# A minibinder against a folate pathway pyrophosphokinase

A binder at this site has to cover exposed methionine, valine and tryptophan side chains while accommodating the histidines, serines and backbone groups among them, mostly on loops. The surface belongs to 2-amino-4-hydroxy-6-hydroxymethyldihydropteridine pyrophosphokinase from Alphaproteobacteria. Nothing here is measured; structures and outcomes alike are computed predictions.

Target sequence: MILVGIGSNLSGKVGAPIETVKESLNAMQSNGMKILSCSNFYNTPPVGPPGQANYVNLVVRLSSVLMPHGLLDRLQAIENQFERQRSVKWGARTLDLDVLDWHGHMIQGRLNLPHPELTKRGFVLRPLMDVAPEWRDPKTGKSVSTLWNSLCVTEQLKIEKI

Starting minibinder, 89 residues: SKEKYKEMIKFLKSLLAKPSKTMDDLTKQNIKILIGELRQLINPNKTDTEQDIEEIKLLVIKGIKEVIEILKDDPKYQEIIKKYEKLVN

A model of the two together, with the target as the first chain:
């Protein structure tokens, strides 16, 4: 299965992250990717300095004939397109598209698969449970539910379904 | 069929066995990934859907064609490519 994480955060603008995420799904479908399933949308705390807006996060399961680095290149082109269309005075990054897993292959280099932060982040694991509850970490064999239950309760509580 | 996928693996391994500067690290990595995908087609996981298998079939055909395109003008690979190129027609 191919899994992509999607996140958006726009300081000072209500509703814009949700619209950015929705537009990104359309862009992906125009770029050789078919969306098979889409998780619920989650409101999540930012990582980094205080004072940033929350993220809207989701995970999609998709089909594509793109090899992993070709997929990465297409996703980066979409991110760059969204950056060119937006004012820099909004501050936060408007769209993040991350390859989380590509058919269970372990890859290191310019692209790292499975995504090195996947198993540590509630904002990835919670939406991942929506679209691929059967998913197992190729490295450890652990289920998504086992990984979610390994997070501390305070991290779990920060992840809010919209 | 499984025999066709085994022949595709044999082709890809024959390419890897002949080092050349045309065979860069990305191309080597893609060949190894394609071999892994072909092994999944020969021995599918019980959790693989019919859609998952169909995606892998299409990906393998496209991926092998792309490898051939990269290597076709290097004399070191031309005889091997000529022998096996019909597998992806």
């Amino acid at each position: 299965m191919i899994l992509v994480g999607i996140g958006s955060n726009l300081s000072g603008k209500v509703g814009a992250p949700i619209e950015t995420v929705k537009e990104s799904l359309n862009a992906m479908q125009s770029n050789g990717m078919k969306i098979l399933s889409c998780s619920n949308f989650y409101n999540t705390p930012p990582v980094g300095p205080p004072g940033q807006a929350n993220y809207v996060n989701l995970v999609v399961r998709l089909s594509s004939v793109l090899m992993p680095h070709g997929l990465l290149d297409r996703l980066q082109a979409i991110e760059n397109q969204f950056e060119r269309q937006r004012s820099v005075k909004w501050g936060a990054r408007t769209l993040d598209l991350d390859v989380l897993d590509w058919h269970g292959h372990m890859i290191q280099g310019r692209l790292n698969l499975p995504h090195p932060e996947l198993t540590k982040r509630g904002f990835v694991l919670r939406p991942l449970m929506d679209v691929a509850p059967e998913w197992r970490d190729p490295k450890t064999g652990k289920s998504v539910s086992t990984l979610w239950n390994s997070l501390c309760v305070t991290e779990q509580l920060k992840i809010e379904k919209i | 069929s499984k025999e066709k996928y085994k022949e595709m693996i044999k082709f890809l391994k024959s390419l890897l066995a002949k080092p050349s500067k045309t065979m860069d690290d990305l191309t080597k990595q893609n060949i190894k990934i394609l071999i892994g995908e072909l092994r999944q087609l020969i021995n599918p996981n019980k959790t693989d859907t019919e859609q998952d298998i169909e995606e892998i079939k299409l990906l393998v055909i496209k991926g092998i064609k792309e490898v051939i395109e990269i290597l076709k003008d290097d004399p070191k690979y031309q005889e091997i490519i000529k022998k096996y190129e019909k597998l992806v027609n």

At the start, the binder's helix 2 lies across target M67, P68, H69, W102, H105 and I107, while helix 3 meets target R61, S63, V65, M67 and W102. Every mutation is in the binder, and each design is built on and compared with the best design so far.

Design 1. N45K ranks higher than the start and is carried forward. Neither asparagine nor lysine at this loop position makes a lasting contact with the target. Elsewhere, binder E37 gains a hydrogen bond to target H103 and stops packing against H105. Any benefit seems indirect, and the contacts do not settle its cause.

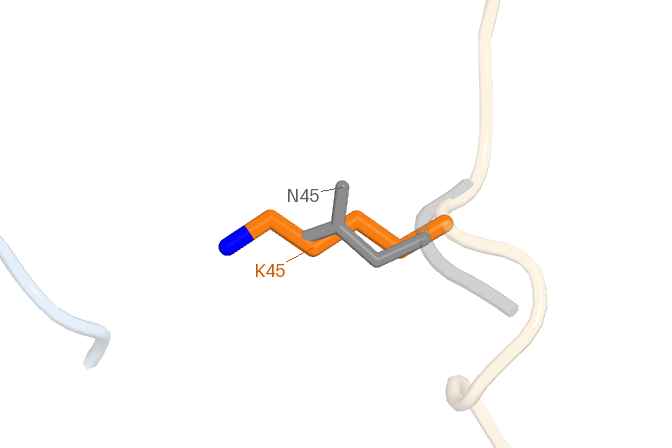
Close-up of N45K, with the old side chain gray and the new one orange; target residues, blue in other close-ups, are too distant to appear. Only one of the repeated predictions is pictured each time, with dashes for its possible hydrogen bonds; the discussion ignores those that don't recur across predictions.

Design 2. With I56Q, in helix 3, predicted affinity is far lower. The isoleucine only grazes target H103, yet the glutamine variant cannot be placed reliably on the target. So slight a contact hardly explains the loss; the isoleucine may instead support the binder's own hydrophobic packing, which an amide would disturb.

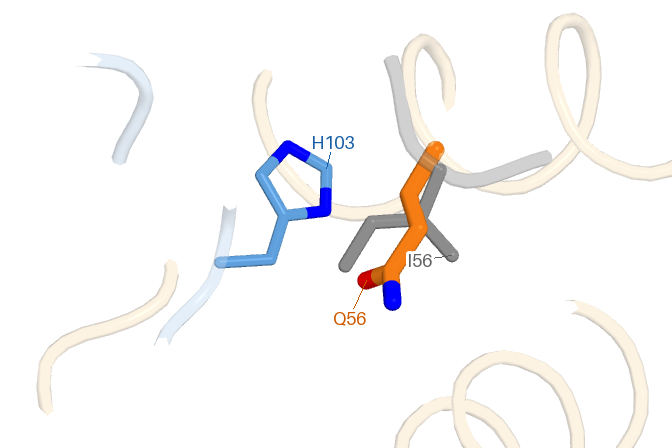
I56Q laid onto the earlier design's pose, beside target H103.

Design 3. E55D, also in helix 3, ranks far higher and is kept. Like glutamate, aspartate rests against target S63 and hydrogen bonds to it, but it also bonds to the backbone of S64. The shorter side chain probably positions the carboxylate better against this loop. Contacts shift elsewhere too: binder K45 now bonds to the backbone of target H103, and binder T47 meets target E134.

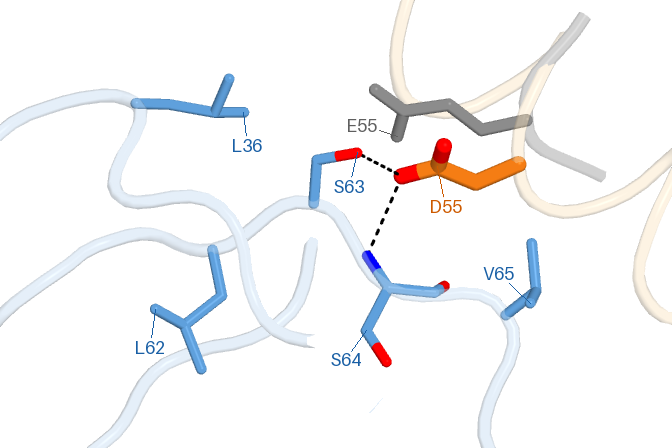
E55D with target L36, L62, S63, S64 and V65.

Design 4. Together, Q29D and Q40N in helix 2 and T49Q in the following loop rank far lower. The binder shifts on the target, and its D29 hydrogen bonds to target H105. Binder positions 40 and 49 lose their faint contacts with target H103 and R61, respectively, and the contacts just gained by binder K45 and T47 disappear. No single mutation can be blamed.

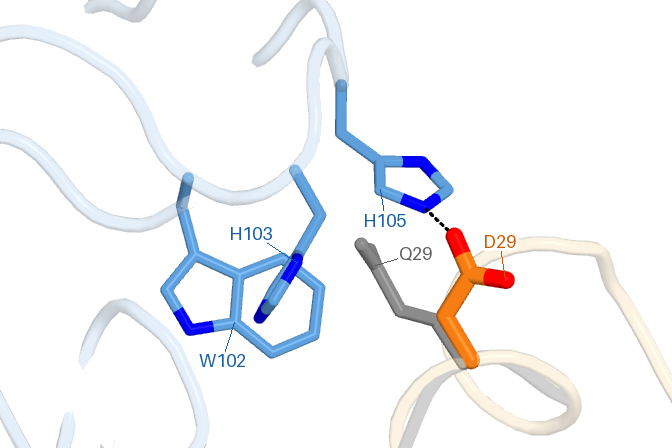
Q29D with target W102, H103 and H105, the old binder laid onto the new pose.

Design 5. Predicted affinity is higher with K45L, L59T and K86E, and all three stay. In helix 3, T59 retains leucine's packing against target V65, M67 and W102 and adds a hydrogen bond to the V65 backbone. Binder L45 gives up the bond to the backbone of target H103, which binder Q40 now makes. Position 86, in helix 4, remains clear of the interface. The threonine hydroxyl is a plausible contributor, but its effect is not isolated.

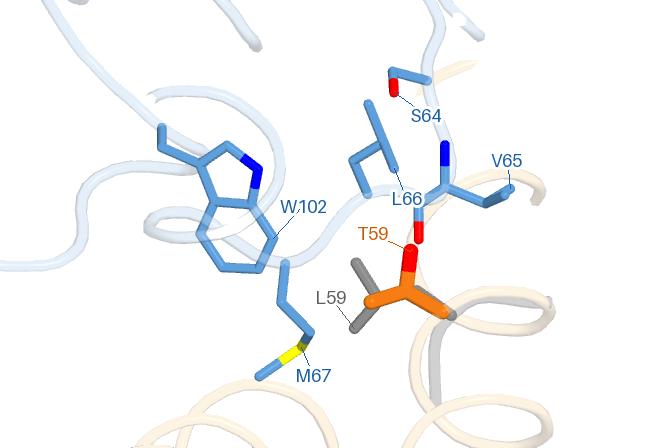
L59T among target S64, V65, L66, M67 and W102.

Design 6. T59M ranks lower. Methionine still lies against target V65, M67 and W102, but has no hydroxyl to offer the V65 backbone, and binder L26 loses contact with target H69. This suggests that a small side chain with a polar group suits the spot better than extra hydrophobic bulk.

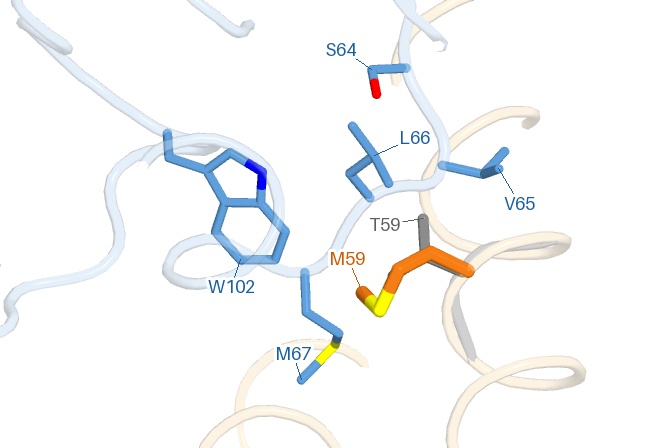
T59M beside target V65, M67 and W102.

Design 7. For I33R, in helix 2, predicted affinity is far lower. Isoleucine sits against target M67, P68, W102 and I107, whereas arginine leaves no dependable model of the complex. The likely difficulty is forcing a long, charged side chain into a nonpolar patch that cannot compensate for the water it sheds.

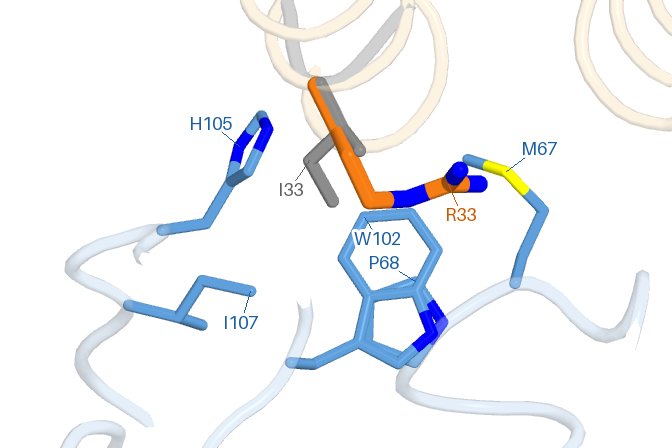
I33R laid onto the earlier design's pose, with target M67, P68, W102, H105 and I107.

Design 8. The helix 2 combination L26M, I33K and L34I ranks far lower. Beforehand, binder L26 touches target H69, binder L34 touches target M67, and binder I33 covers the nonpolar patch. Afterwards the binder's placement is uncertain. A positive charge at position 33 is the natural suspect given the arginine result, though the other mutations may contribute.

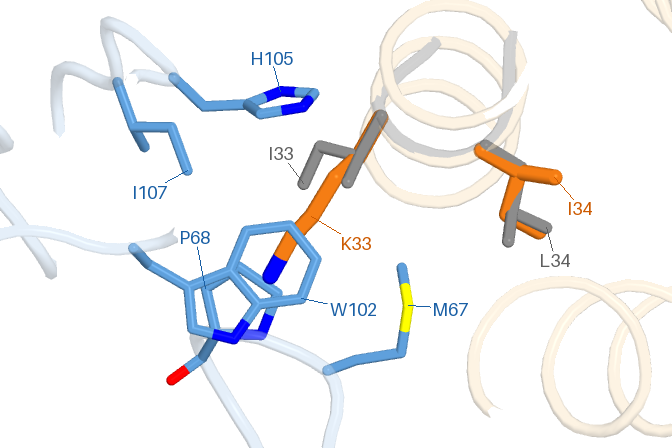
I33K and L34I laid onto the earlier design's pose, near target M67, P68, W102, H105 and I107.

Design 9. Q40E, in helix 2, gives lower predicted affinity. Glutamine hydrogen bonds to the backbone of target H103, while glutamate merely brushes that residue. The amide probably donates to a backbone carbonyl, something a carboxylate cannot do despite its similar shape. The bond between binder T59 and target V65 is lost as well.

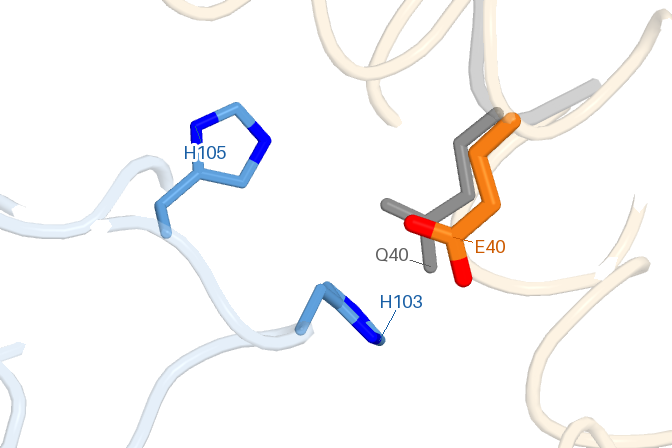
Q40E next to target H103 and H105.

Design 10. A design carrying E37Y in helix 2, with D52L and T59I in helix 3, ranks far lower. No trustworthy arrangement of the complex emerges. The mutations replace groups that hydrogen bond to target H105, form a salt bridge with target R61 and bond to the backbone of target V65, respectively. Lost polar pairing or tyrosine's bulk could be responsible, and the effects cannot be separated.

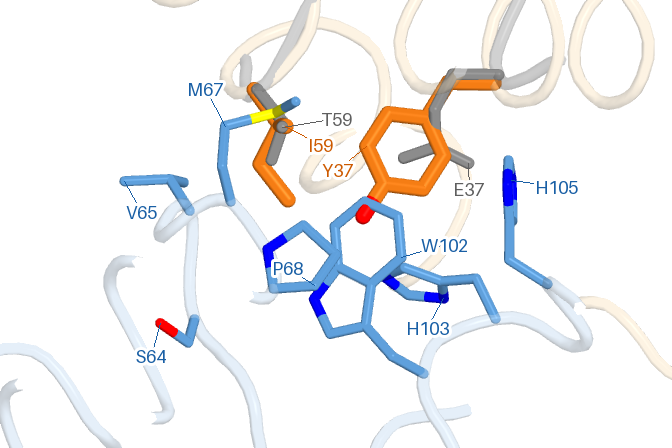
E37Y and T59I laid onto the earlier design's pose, with target residues including V65, M67, W102 and H105.

Design 11. E37L ranks higher and joins the best design so far. Glutamate lies against target W102 and H105 and hydrogen bonds to the latter. Leucine forfeits that bond but packs against both rings and target H103, while binder Q40 picks up a bond to target H105. These aromatic side chains appear to favor a medium-sized aliphatic neighbor over a carboxylate.

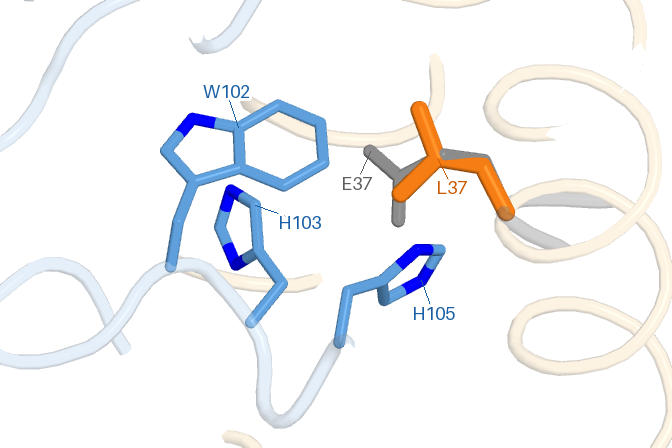
E37L against target W102, H103 and H105.

Design 12. L37I leaves predicted affinity about the same, so leucine stays. Isoleucine keeps the contacts with target W102 and H105 but lets go of H103. Nonpolar cover of W102 and H105 seems to matter more than where the side chain branches or whether it reaches H103.

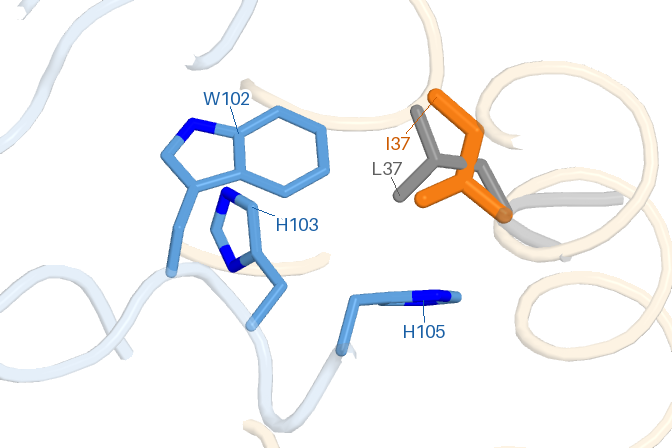
L37I with target W102, H103 and H105.

Design 13. D55Y ranks about level with the best design so far, and aspartate is retained. Tyrosine trades the hydrogen bond to target S63 for broader packing along S63, S64 and V65. Binder Q51 loses its hold on target S63, and the salt bridge from binder D52 to target R61 opens. The added packing may offset these polar losses.

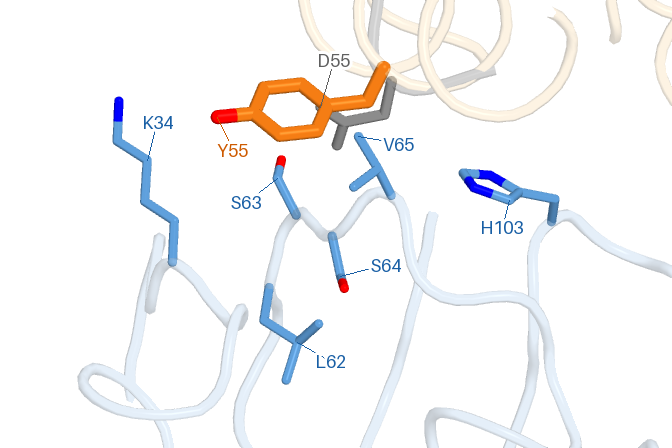
D55Y with target K34, L62, S63, S64, V65 and H103.

Design 14. Predicted affinity is essentially unchanged by D25P, which is not kept. Neither residue has a persistent partner on the target. Proline often disrupts helices, but this position lies early in helix 2, where its missing backbone NH presumably costs little.

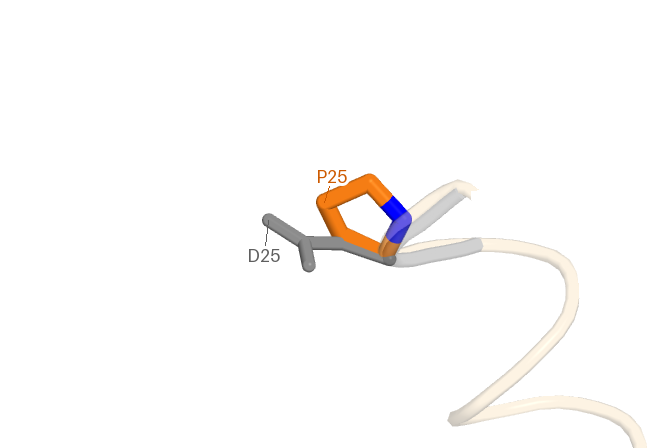
D25P, with no target residue near enough to be drawn.

Design 15. With Q51L, in helix 3, the design ranks about the same, and glutamine remains. Glutamine touches target L36 and S63 and hydrogen bonds to the serine; leucine keeps only the L36 contact. That hydrogen bond apparently adds little, perhaps because water can replace it.

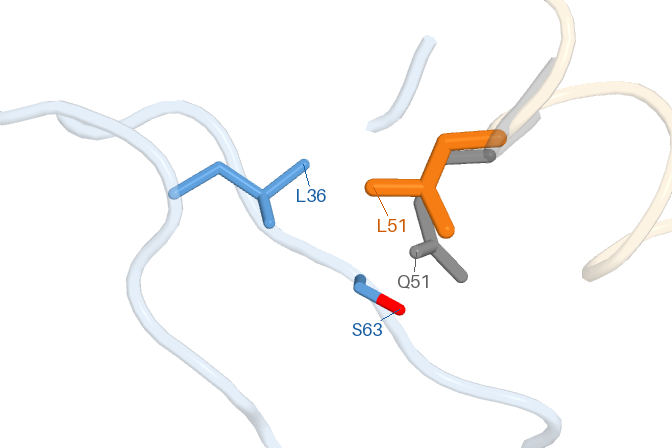
Q51L beside target L36 and S63.

The best design overall is design 11, which carries E37L, N45L, E55D, L59T and K86E relative to the start. It ranks far higher than the starting design, and its interface is predicted with confidence.

Final sequence: SKEKYKEMIKFLKSLLAKPSKTMDDLTKQNIKILIGLLRQLINPLKTDTEQDIEDIKLTVIKGIKEVIEILKDDPKYQEIIKKYEELVN

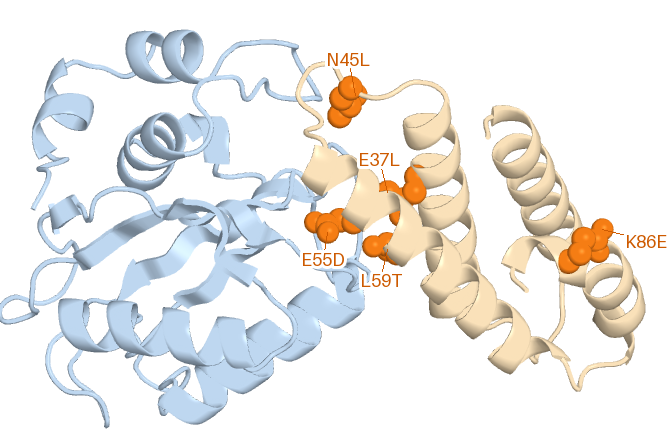
The whole final complex, with the target pale blue, the binder pale orange and side chains that differ from the start as orange spheres.

The predictions favor a binder with an aliphatic center and well-placed polar groups around it. On helix 2, that means isoleucine at 33 against target M67, P68, W102 and I107, and leucine or isoleucine at 37 against target W102 and H105. Beside them, binder position 40 does better with glutamine, able to donate to the target H103 backbone, than with glutamate.

On helix 3, the predictions favor isoleucine over glutamine at 56, and threonine over methionine at 59, facing target V65, M67 and W102. At binder position 55, beside target S63, aspartate outranks glutamate, and tyrosine does about as well as aspartate. The bonds from binder D55 and T59 to the target backbone do not persist in the final model, so fit may matter more than those particular bonds. Binder D52 pairs with target R61, though its own worth is never isolated, and binder positions 25 and 51 tolerate the replacements tried. The clearest things to avoid, by predicted affinity, are a positive charge at binder position 33 and a polar amide at 56.